Side-chain swaps in a minibinder against Legionella FlgD

The target was the basal-body rod modification protein FlgD from Legionella.

Target sequence: MSDAINPTQDMGVSQADYLKLFMQELSYQDPLKPVDNKEFMAQMAQISSLQEAQKTNQTLAELNQWISNNNGLMLLGKKVTINGSNQEGVVSKVELSANNLPIIHVLMNSGENPRVLLTDISSVWNPSSKGM

Starting binder sequence: SSSDADEALLAAIVLLLEVTLEVLREQKGKKGPIEVTPTNPAAGLRATKVVDRDNGNNYKLFAELIEPGDPPEIEVKVKPISEEEFRRRLQ

Predicted starting complex, target first:
Amino acid sequence: MSDAINPTQDMGVSQADYLKLFMQELSYQDPLKPVDNKEFMAQMAQISSLQEAQKTNQTLAELNQWISNNNGLMLLGKKVTINGSNQEGVVSKVELSANNLPIIHVLMNSGENPRVLLTDISSVWNPSSKGM
Amino acid sequence: SSSDADEALLAAIVLLLEVTLEVLREQKGKKGPIEVTPTNPAAGLRATKVVDRDNGNNYKLFAELIEPGDPPEIEVKVKPISEEEFRRRLQ
Repeated sequence: MSDAINPTQDMGVSQADYLKLFMQELSYQDPLKPVDNKEFMAQMAQISSLQEAQKTNQTLAELNQWISNNNGLMLLGKKVTINGSNQEGVVSKVELSANNLPIIHVLMNSGENPRVLLTDISSVWNPSSKGM
Repeated sequence: SSSDADEALLAAIVLLLEVTLEVLREQKGKKGPIEVTPTNPAAGLRATKVVDRDNGNNYKLFAELIEPGDPPEIEVKVKPISEEEFRRRLQ
């Protein structure tokens, strides 16, 4: 059986501790109940809401940054177009930080590897439909 | 659609982030910047984090796709890096 988390010992719980709690639940998860992006975001918001009861605008900023980083992570492996152009590529790498916008690396069909922001991306879709 | 593939990728990313958090806890009380690189070749994913152990909010995390493999286990590498390299990597 997995180790239970003891959530109540320290009122100064950091964002990393809340993230660890969530990830432990996900890591123990039965393969029959895979992670859903919407559920992941809802769970993060719920954890941050508890933290918010103890903190102010700092907690909201941390949640917003976490959500932004998660949006960048969700692009990994997806096909995208850039800035309303016909240029297509696949997101091969993302860079995340505590204070800056995610940087998205796109491997273009041309072989180029531009670094773009989320706001530079026009369309997103999964590349898997070719097998049908 | 491809929601199963998205769910598997998210689970792999979450696992790599969890490993990073565990490594950071083991580094508690030590100083200076480090590079942490957990890799899950079965999921085709590598995460690299450079972070200041004196200020955990001073970090950059790189998550990238790699060629999937038949790995025996998740690998985690941790190494100290110079302050100069750390600042360069944060850019």

Every structure and outcome here came from computational prediction, and none from an assay.

The first variant changed the binder's L to K at position 17, in helix 1, and Y to Q at position 59, in strand 3; predicted classification: strongly affinity-reducing. In the starting design, L17 had rested against target M23, while Y59 had hydrogen-bonded to target N69 and the S97 backbone and lain against S97 and A98. The variant could not be reliably placed on the target. Both swaps removed nonpolar surface, so either may have been responsible. The starting design remained the incumbent, the best design so far and the basis for the next variant.

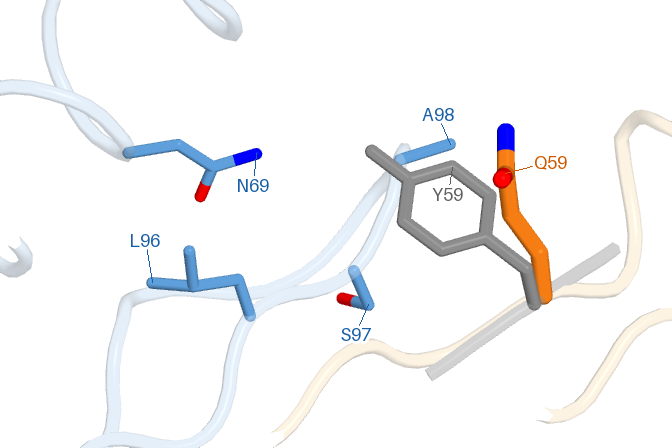
Y to Q at position 59, overlaid on the incumbent's pose, with the old side chain gray, the new one orange and target N69, L96, S97 and A98 blue. The close-ups each come from a single predicted structure, whose polar contacts are dashed; a bond that most other predictions lack is treated as absent in the text.

For K to F at position 60, in strand 3, the predicted binding verdict was strongly unfavorable. Binder K60 had lain against target E95 and formed a salt bridge with it, despite the nearby positive charge of target R115. Phenylalanine cannot pair with a carboxylate, which may explain why no dependable complex emerged.

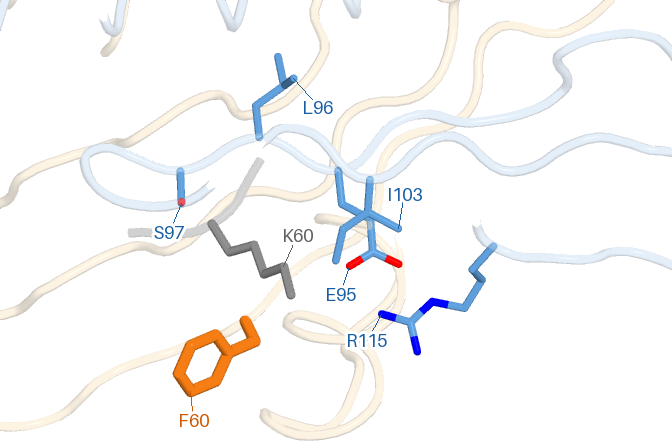
K to F at position 60, overlaid on the incumbent's pose, with target E95, I103 and R115.

The variant with L to P at position 9 and L to M at position 17 showed reduced predicted binding. These helix 1 leucines had touched target L76 and M23, respectively, and without them the binder's placement was uncertain. Proline within a helix removes a backbone hydrogen bond and was a plausible cause, but its effect could not be separated from that of methionine.

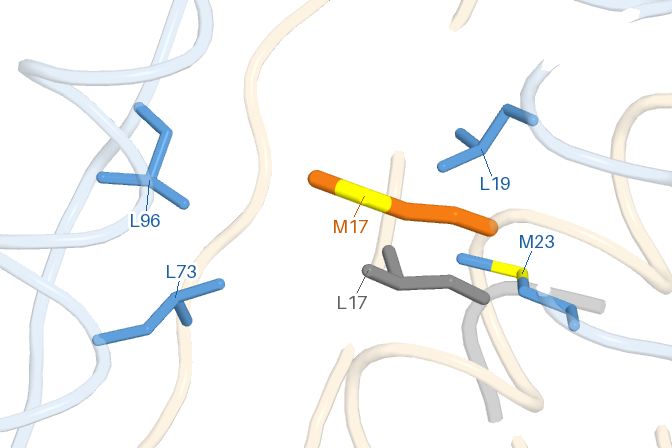
L to M at position 17, overlaid on the incumbent's pose, with target L19, M23, L73 and L96.

The binder with L to H at position 61, in strand 3, was predicted to be comparable to the incumbent. H61 kept the backbone hydrogen bond to target L96 but lost leucine's packing against that residue. The binder shifted, bringing its D6 against target M74 and its L65 against target G77. The preserved strand pairing and new contacts may have offset the loss. The swap was not kept.

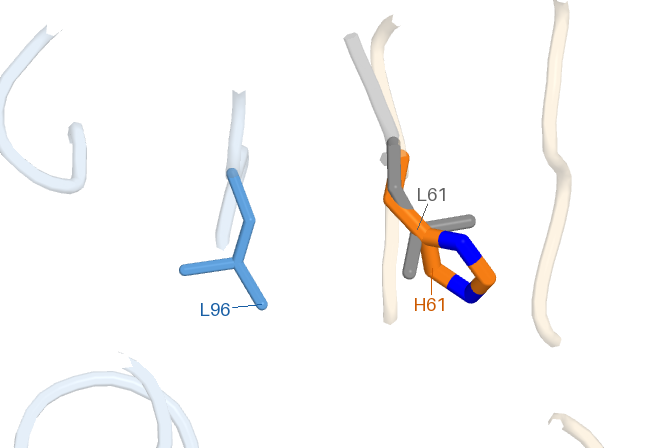
L to H at position 61, with target L96.

The next swap was K to G at position 60; predicted classification: strongly affinity-reducing. Glycine removed the side chain that had paired with target E95, and no reliable binding mode was found. It also tends to destabilize strands, but the similar result with strand-compatible phenylalanine suggested the missing lysine charge as the common cause.

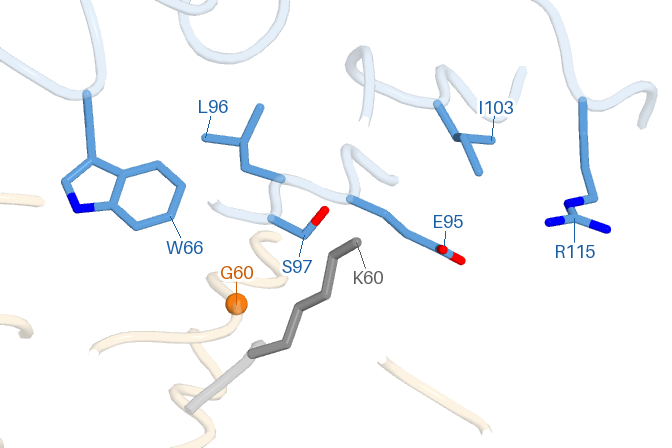
K to G at position 60, with target E95, L96, S97 and R115.

For F to R at position 62 with E to R at position 64, the computed binding verdict was strongly unfavorable. Both original strand 3 residues had leaned on target K93, and F62 also on target E95. The variant had no well-defined position on the target. Two arginines flanking a lysine could have caused repulsion, although neither swap was tested alone.

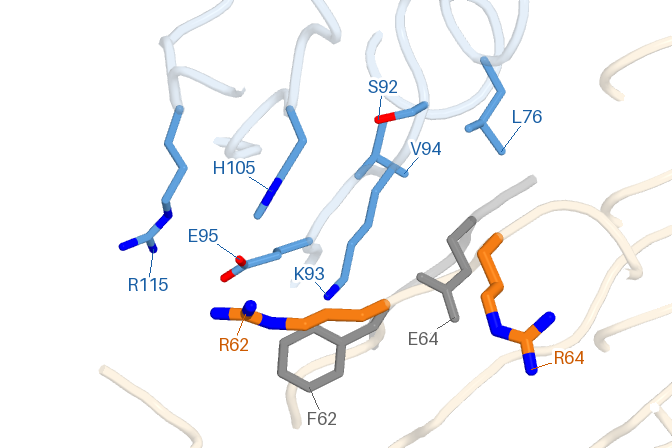
F to R at position 62 and E to R at position 64, overlaid on the incumbent's pose, with target K93, E95 and R115.

The variant with L to Y at position 21, in helix 1, showed essentially unchanged predicted binding. L21 had touched target A16 and K20, whereas tyrosine found no consistent partner. The binder moved so that its L17 met target W66 and its E18 met target L19. The leucine's contacts thus appeared replaceable, and the incumbent stayed.

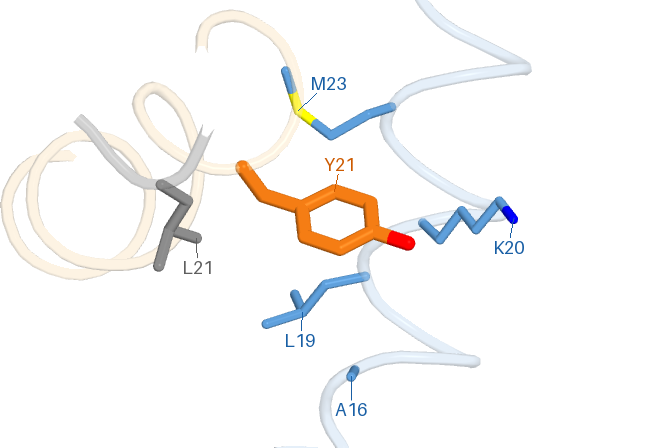
L to Y at position 21, with target A16, L19, K20 and M23.

The binder with L to W at position 17 was a weaker predicted hit than the incumbent. Leucine had sat against target M23, but tryptophan left the docking unresolved. Because both are hydrophobic, this single swap suggested that size or shape mattered here, with the indole perhaps too bulky.

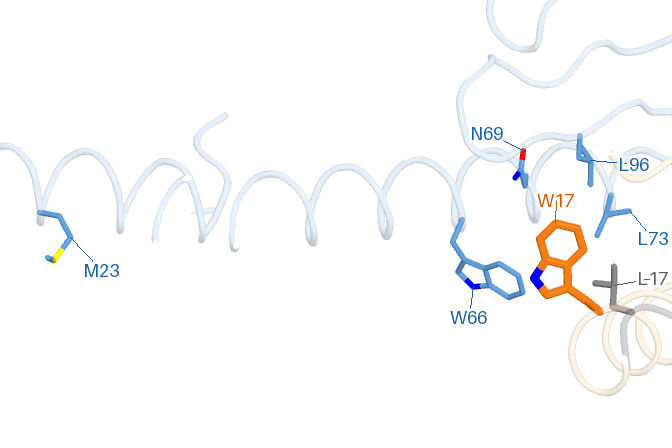
L to W at position 17, with target M23, W66, N69 and L73.

The next swap was S to P at position 3, at the start of helix 1; predicted classification: strongly affinity-enhancing. Neither residue made a persistent contact with the target, so direct contacts did not explain the gain, although the binder did shift. Proline is often tolerated in a helix's first turn, where its missing amide hydrogen costs little, and it may have stiffened this end. The variant became the incumbent, carrying P3 forward.

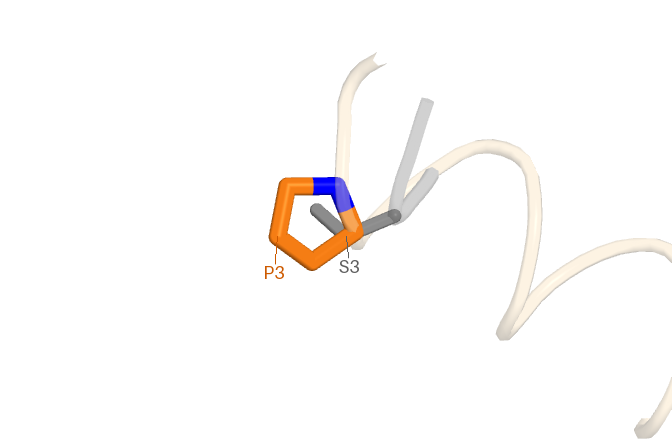
S to P at position 3, with no target residue near enough to be drawn.

For D to H at position 6, in helix 1, with Y to W at position 59, the predicted binding verdict was favorable. In the incumbent, D6 had formed a salt bridge with target K78 and a hydrogen bond with target N126. H6 instead hydrogen-bonded to the target backbone at M74 and L76 and rested against K78. W59 gave up tyrosine's hydrogen bonds to target N69 and S97, but its broader ring covered L96 as well as S97 and A98. The pose also changed, setting binder L10 and V14 against target F40 and binder L17 against target M44. Added nonpolar packing plausibly explained the gain, though neither swap could be credited alone. Both joined P3 in the new incumbent.

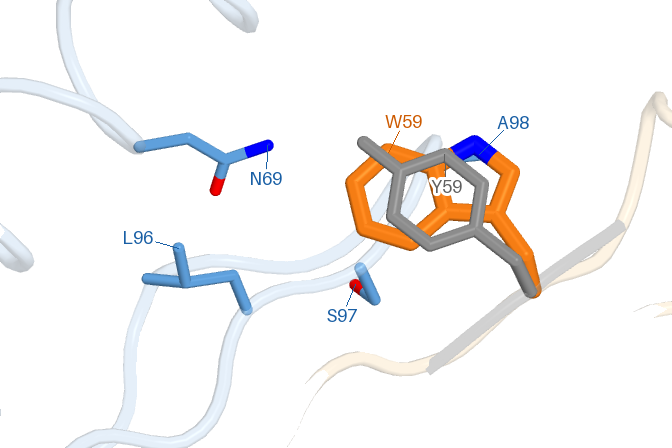
Y to W at position 59, with the previous binder overlaid on the new pose, beside target N69, L96, S97 and A98.

The variant with F to I at position 62 showed about the same predicted binding as the incumbent. Isoleucine, which suits strands, lay against target K93 and E95 as phenylalanine had, suggesting that an aromatic ring was unnecessary. As the binder moved, its P3 reached target N126, its E7 formed a salt bridge with target K78, and its L10 traded target F40 for L76. Packing was lost between binder H6 and target K78 and between binder I13 and target L73. F62 was retained.

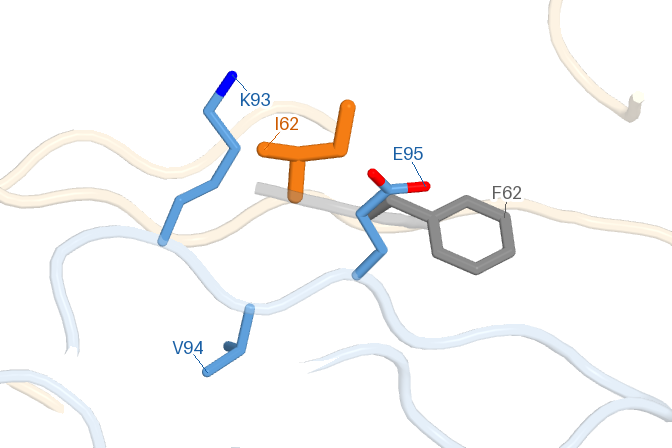
F to I at position 62, with target K93, V94 and E95.

The binder with L to E at position 10, in helix 1, and A to R at position 63, in strand 3, was a far weaker predicted hit than the incumbent. L10 had met target F40, and A63 had shared a backbone hydrogen bond with target V94. No trustworthy arrangement of the complex was obtained. Glutamate would be costly to bury beside a phenyl ring, and arginine might have crowded the paired strands, so either could have contributed.

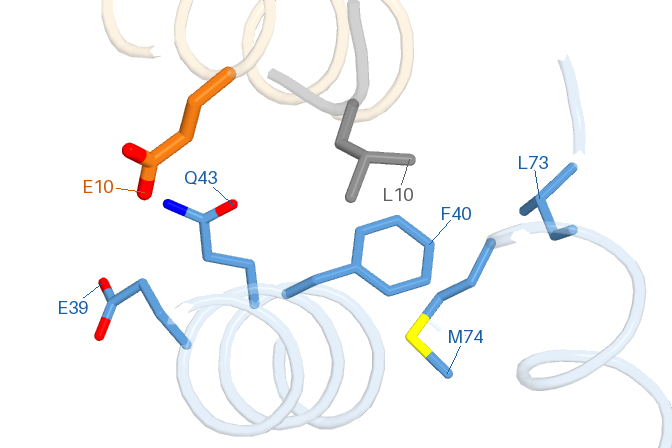
L to E at position 10, overlaid on the incumbent's pose, with target E39, F40, L73 and M74.

The next variant combined H to D at position 6 with L to S at position 65, in strand 3; predicted classification: strongly affinity-reducing. D6 exchanged histidine's contacts for the earlier salt bridge to target K78 and hydrogen bond to target N126. S65 kept the backbone hydrogen bond with target S92 but lost leucine's packing against target L76 and S92. In the altered pose, binder L10 and V14 left target F40, and binder I13 left target L76. The restored polar contacts apparently could not make up for these losses, though each swap's share was unknown.

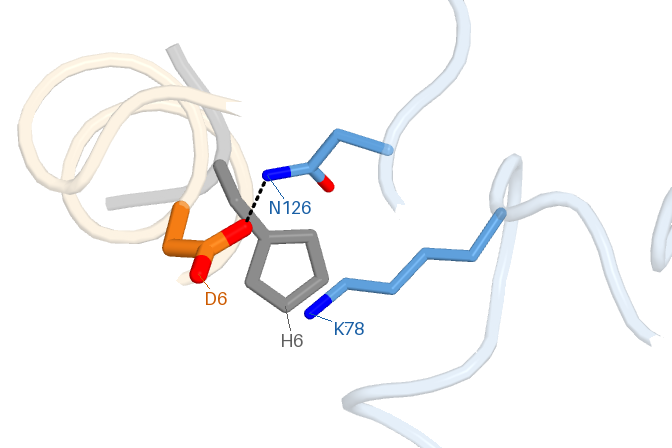
H to D at position 6, with the incumbent overlaid on the new pose, beside target K78 and N126.

For N to I at position 57, in a loop, with E to Q at position 64, the modelled binding verdict was strongly unfavorable. N57 had only grazed target A98, E64 had lain against target K93, and the variant could not be docked with confidence. Both variants that removed the negative charge at position 64 fared badly, consistent with an attraction to that lysine, but each carried a second swap.

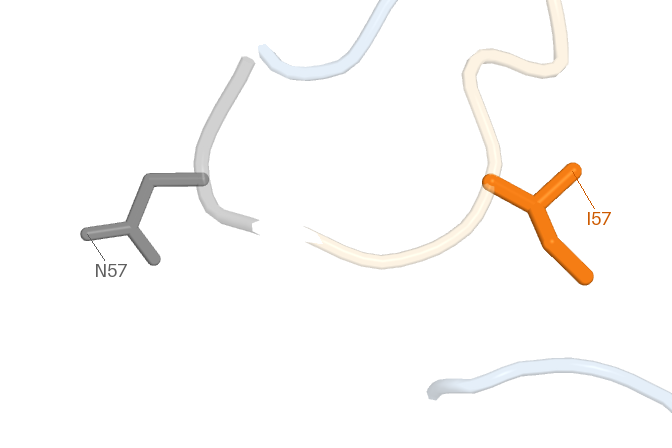
N to I at position 57, overlaid on the incumbent's pose, with no target residue near enough to be drawn.

The variant with R to Q at position 25, in helix 1, and W to Y at position 59 showed greatly reduced predicted binding. R25 had formed a salt bridge with target E52, and W59 had covered target L96, S97 and A98. The new binding geometry was uncertain. Tyrosine had supported a complex in earlier designs, which cast suspicion on the lost salt bridge without isolating it.

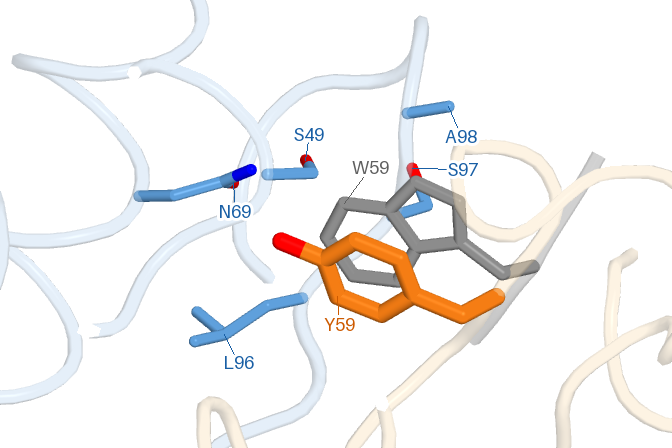
W to Y at position 59, overlaid on the incumbent's pose, with target N69, L96, S97 and A98.

The binder with L to Q at position 10 and L to W at position 21 was predicted to be a far weaker hit than the incumbent. Where L10 had pressed against target F40, glutamine only brushed target M74. L21 had made glancing contact with target I47 and E52, and tryptophan had no lasting partner. The binder shifted, and its I13, V14 and L17 parted from target L76, F40 and M44, respectively. Since position 21 had tolerated an aromatic residue earlier, albeit in another pose, the polar swap at position 10 seemed the likelier cause.

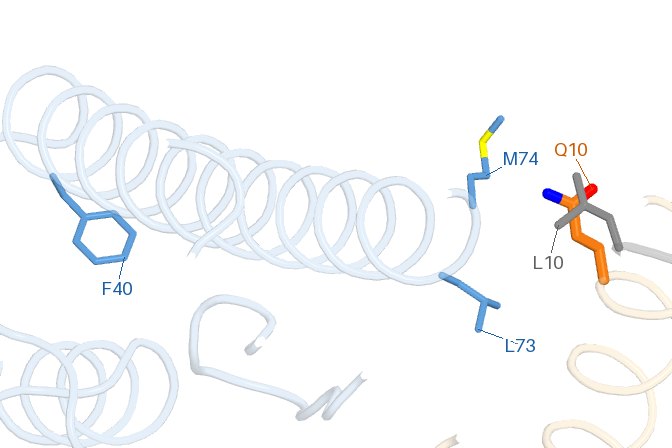
L to Q at position 10, with target F40, L73 and M74.

The best design overall carried S to P at position 3, D to H at position 6 and Y to W at position 59. Its predicted binding was far better than that of the starting design, and its interface was modelled with confidence.

Final binder sequence: SSPDAHEALLAAIVLLLEVTLEVLREQKGKKGPIEVTPTNPAAGLRATKVVDRDNGNNWKLFAELIEPGDPPEIEVKVKPISEEEFRRRLQ

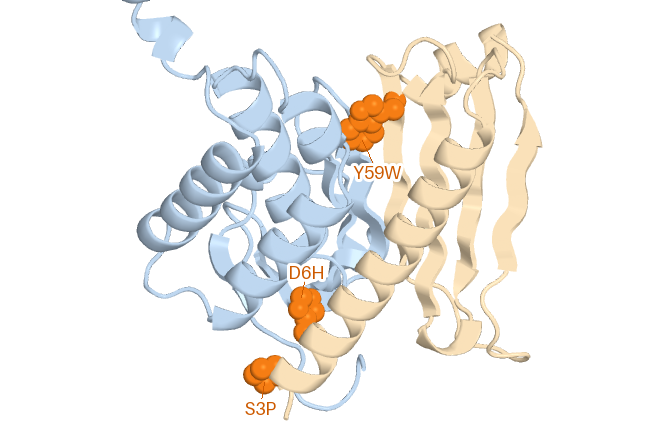
The final complex, with the target pale blue, the binder pale orange and the side chains that differ from the start as orange spheres.

The predictions favored a binder that held FlgD with both a strand and a helix. In strand 3, the backbone at positions 61, 63 and 65 paired with target L96, V94 and S92. The preferred side chains were a large aromatic at 59 over target L96 to A98, lysine at 60 opposite target E95, phenylalanine or isoleucine at 62, and probably glutamate at 64 beside target K93 and leucine at 65 against target L76.

In helix 1, the favored design presented aliphatic residues at 10, 13, 14 and 17 to target F40, M44, I47, L73 and L76. Histidine at 6 bonded to the target backbone on one side of this patch, arginine at 25 paired with target E52 on the other, and proline at 3 helped without a direct contact. Positions 21 and 61 each tolerated a swap in the starting design. The predictions argued most directly against losing the lysine at 60 or placing tryptophan at 17. On the less certain evidence of paired swaps, they also disfavored polar or charged residues at 10, 17 and 65, arginines at 62 to 64, loss of the charge at 25 or 64, and proline within the helix at 9.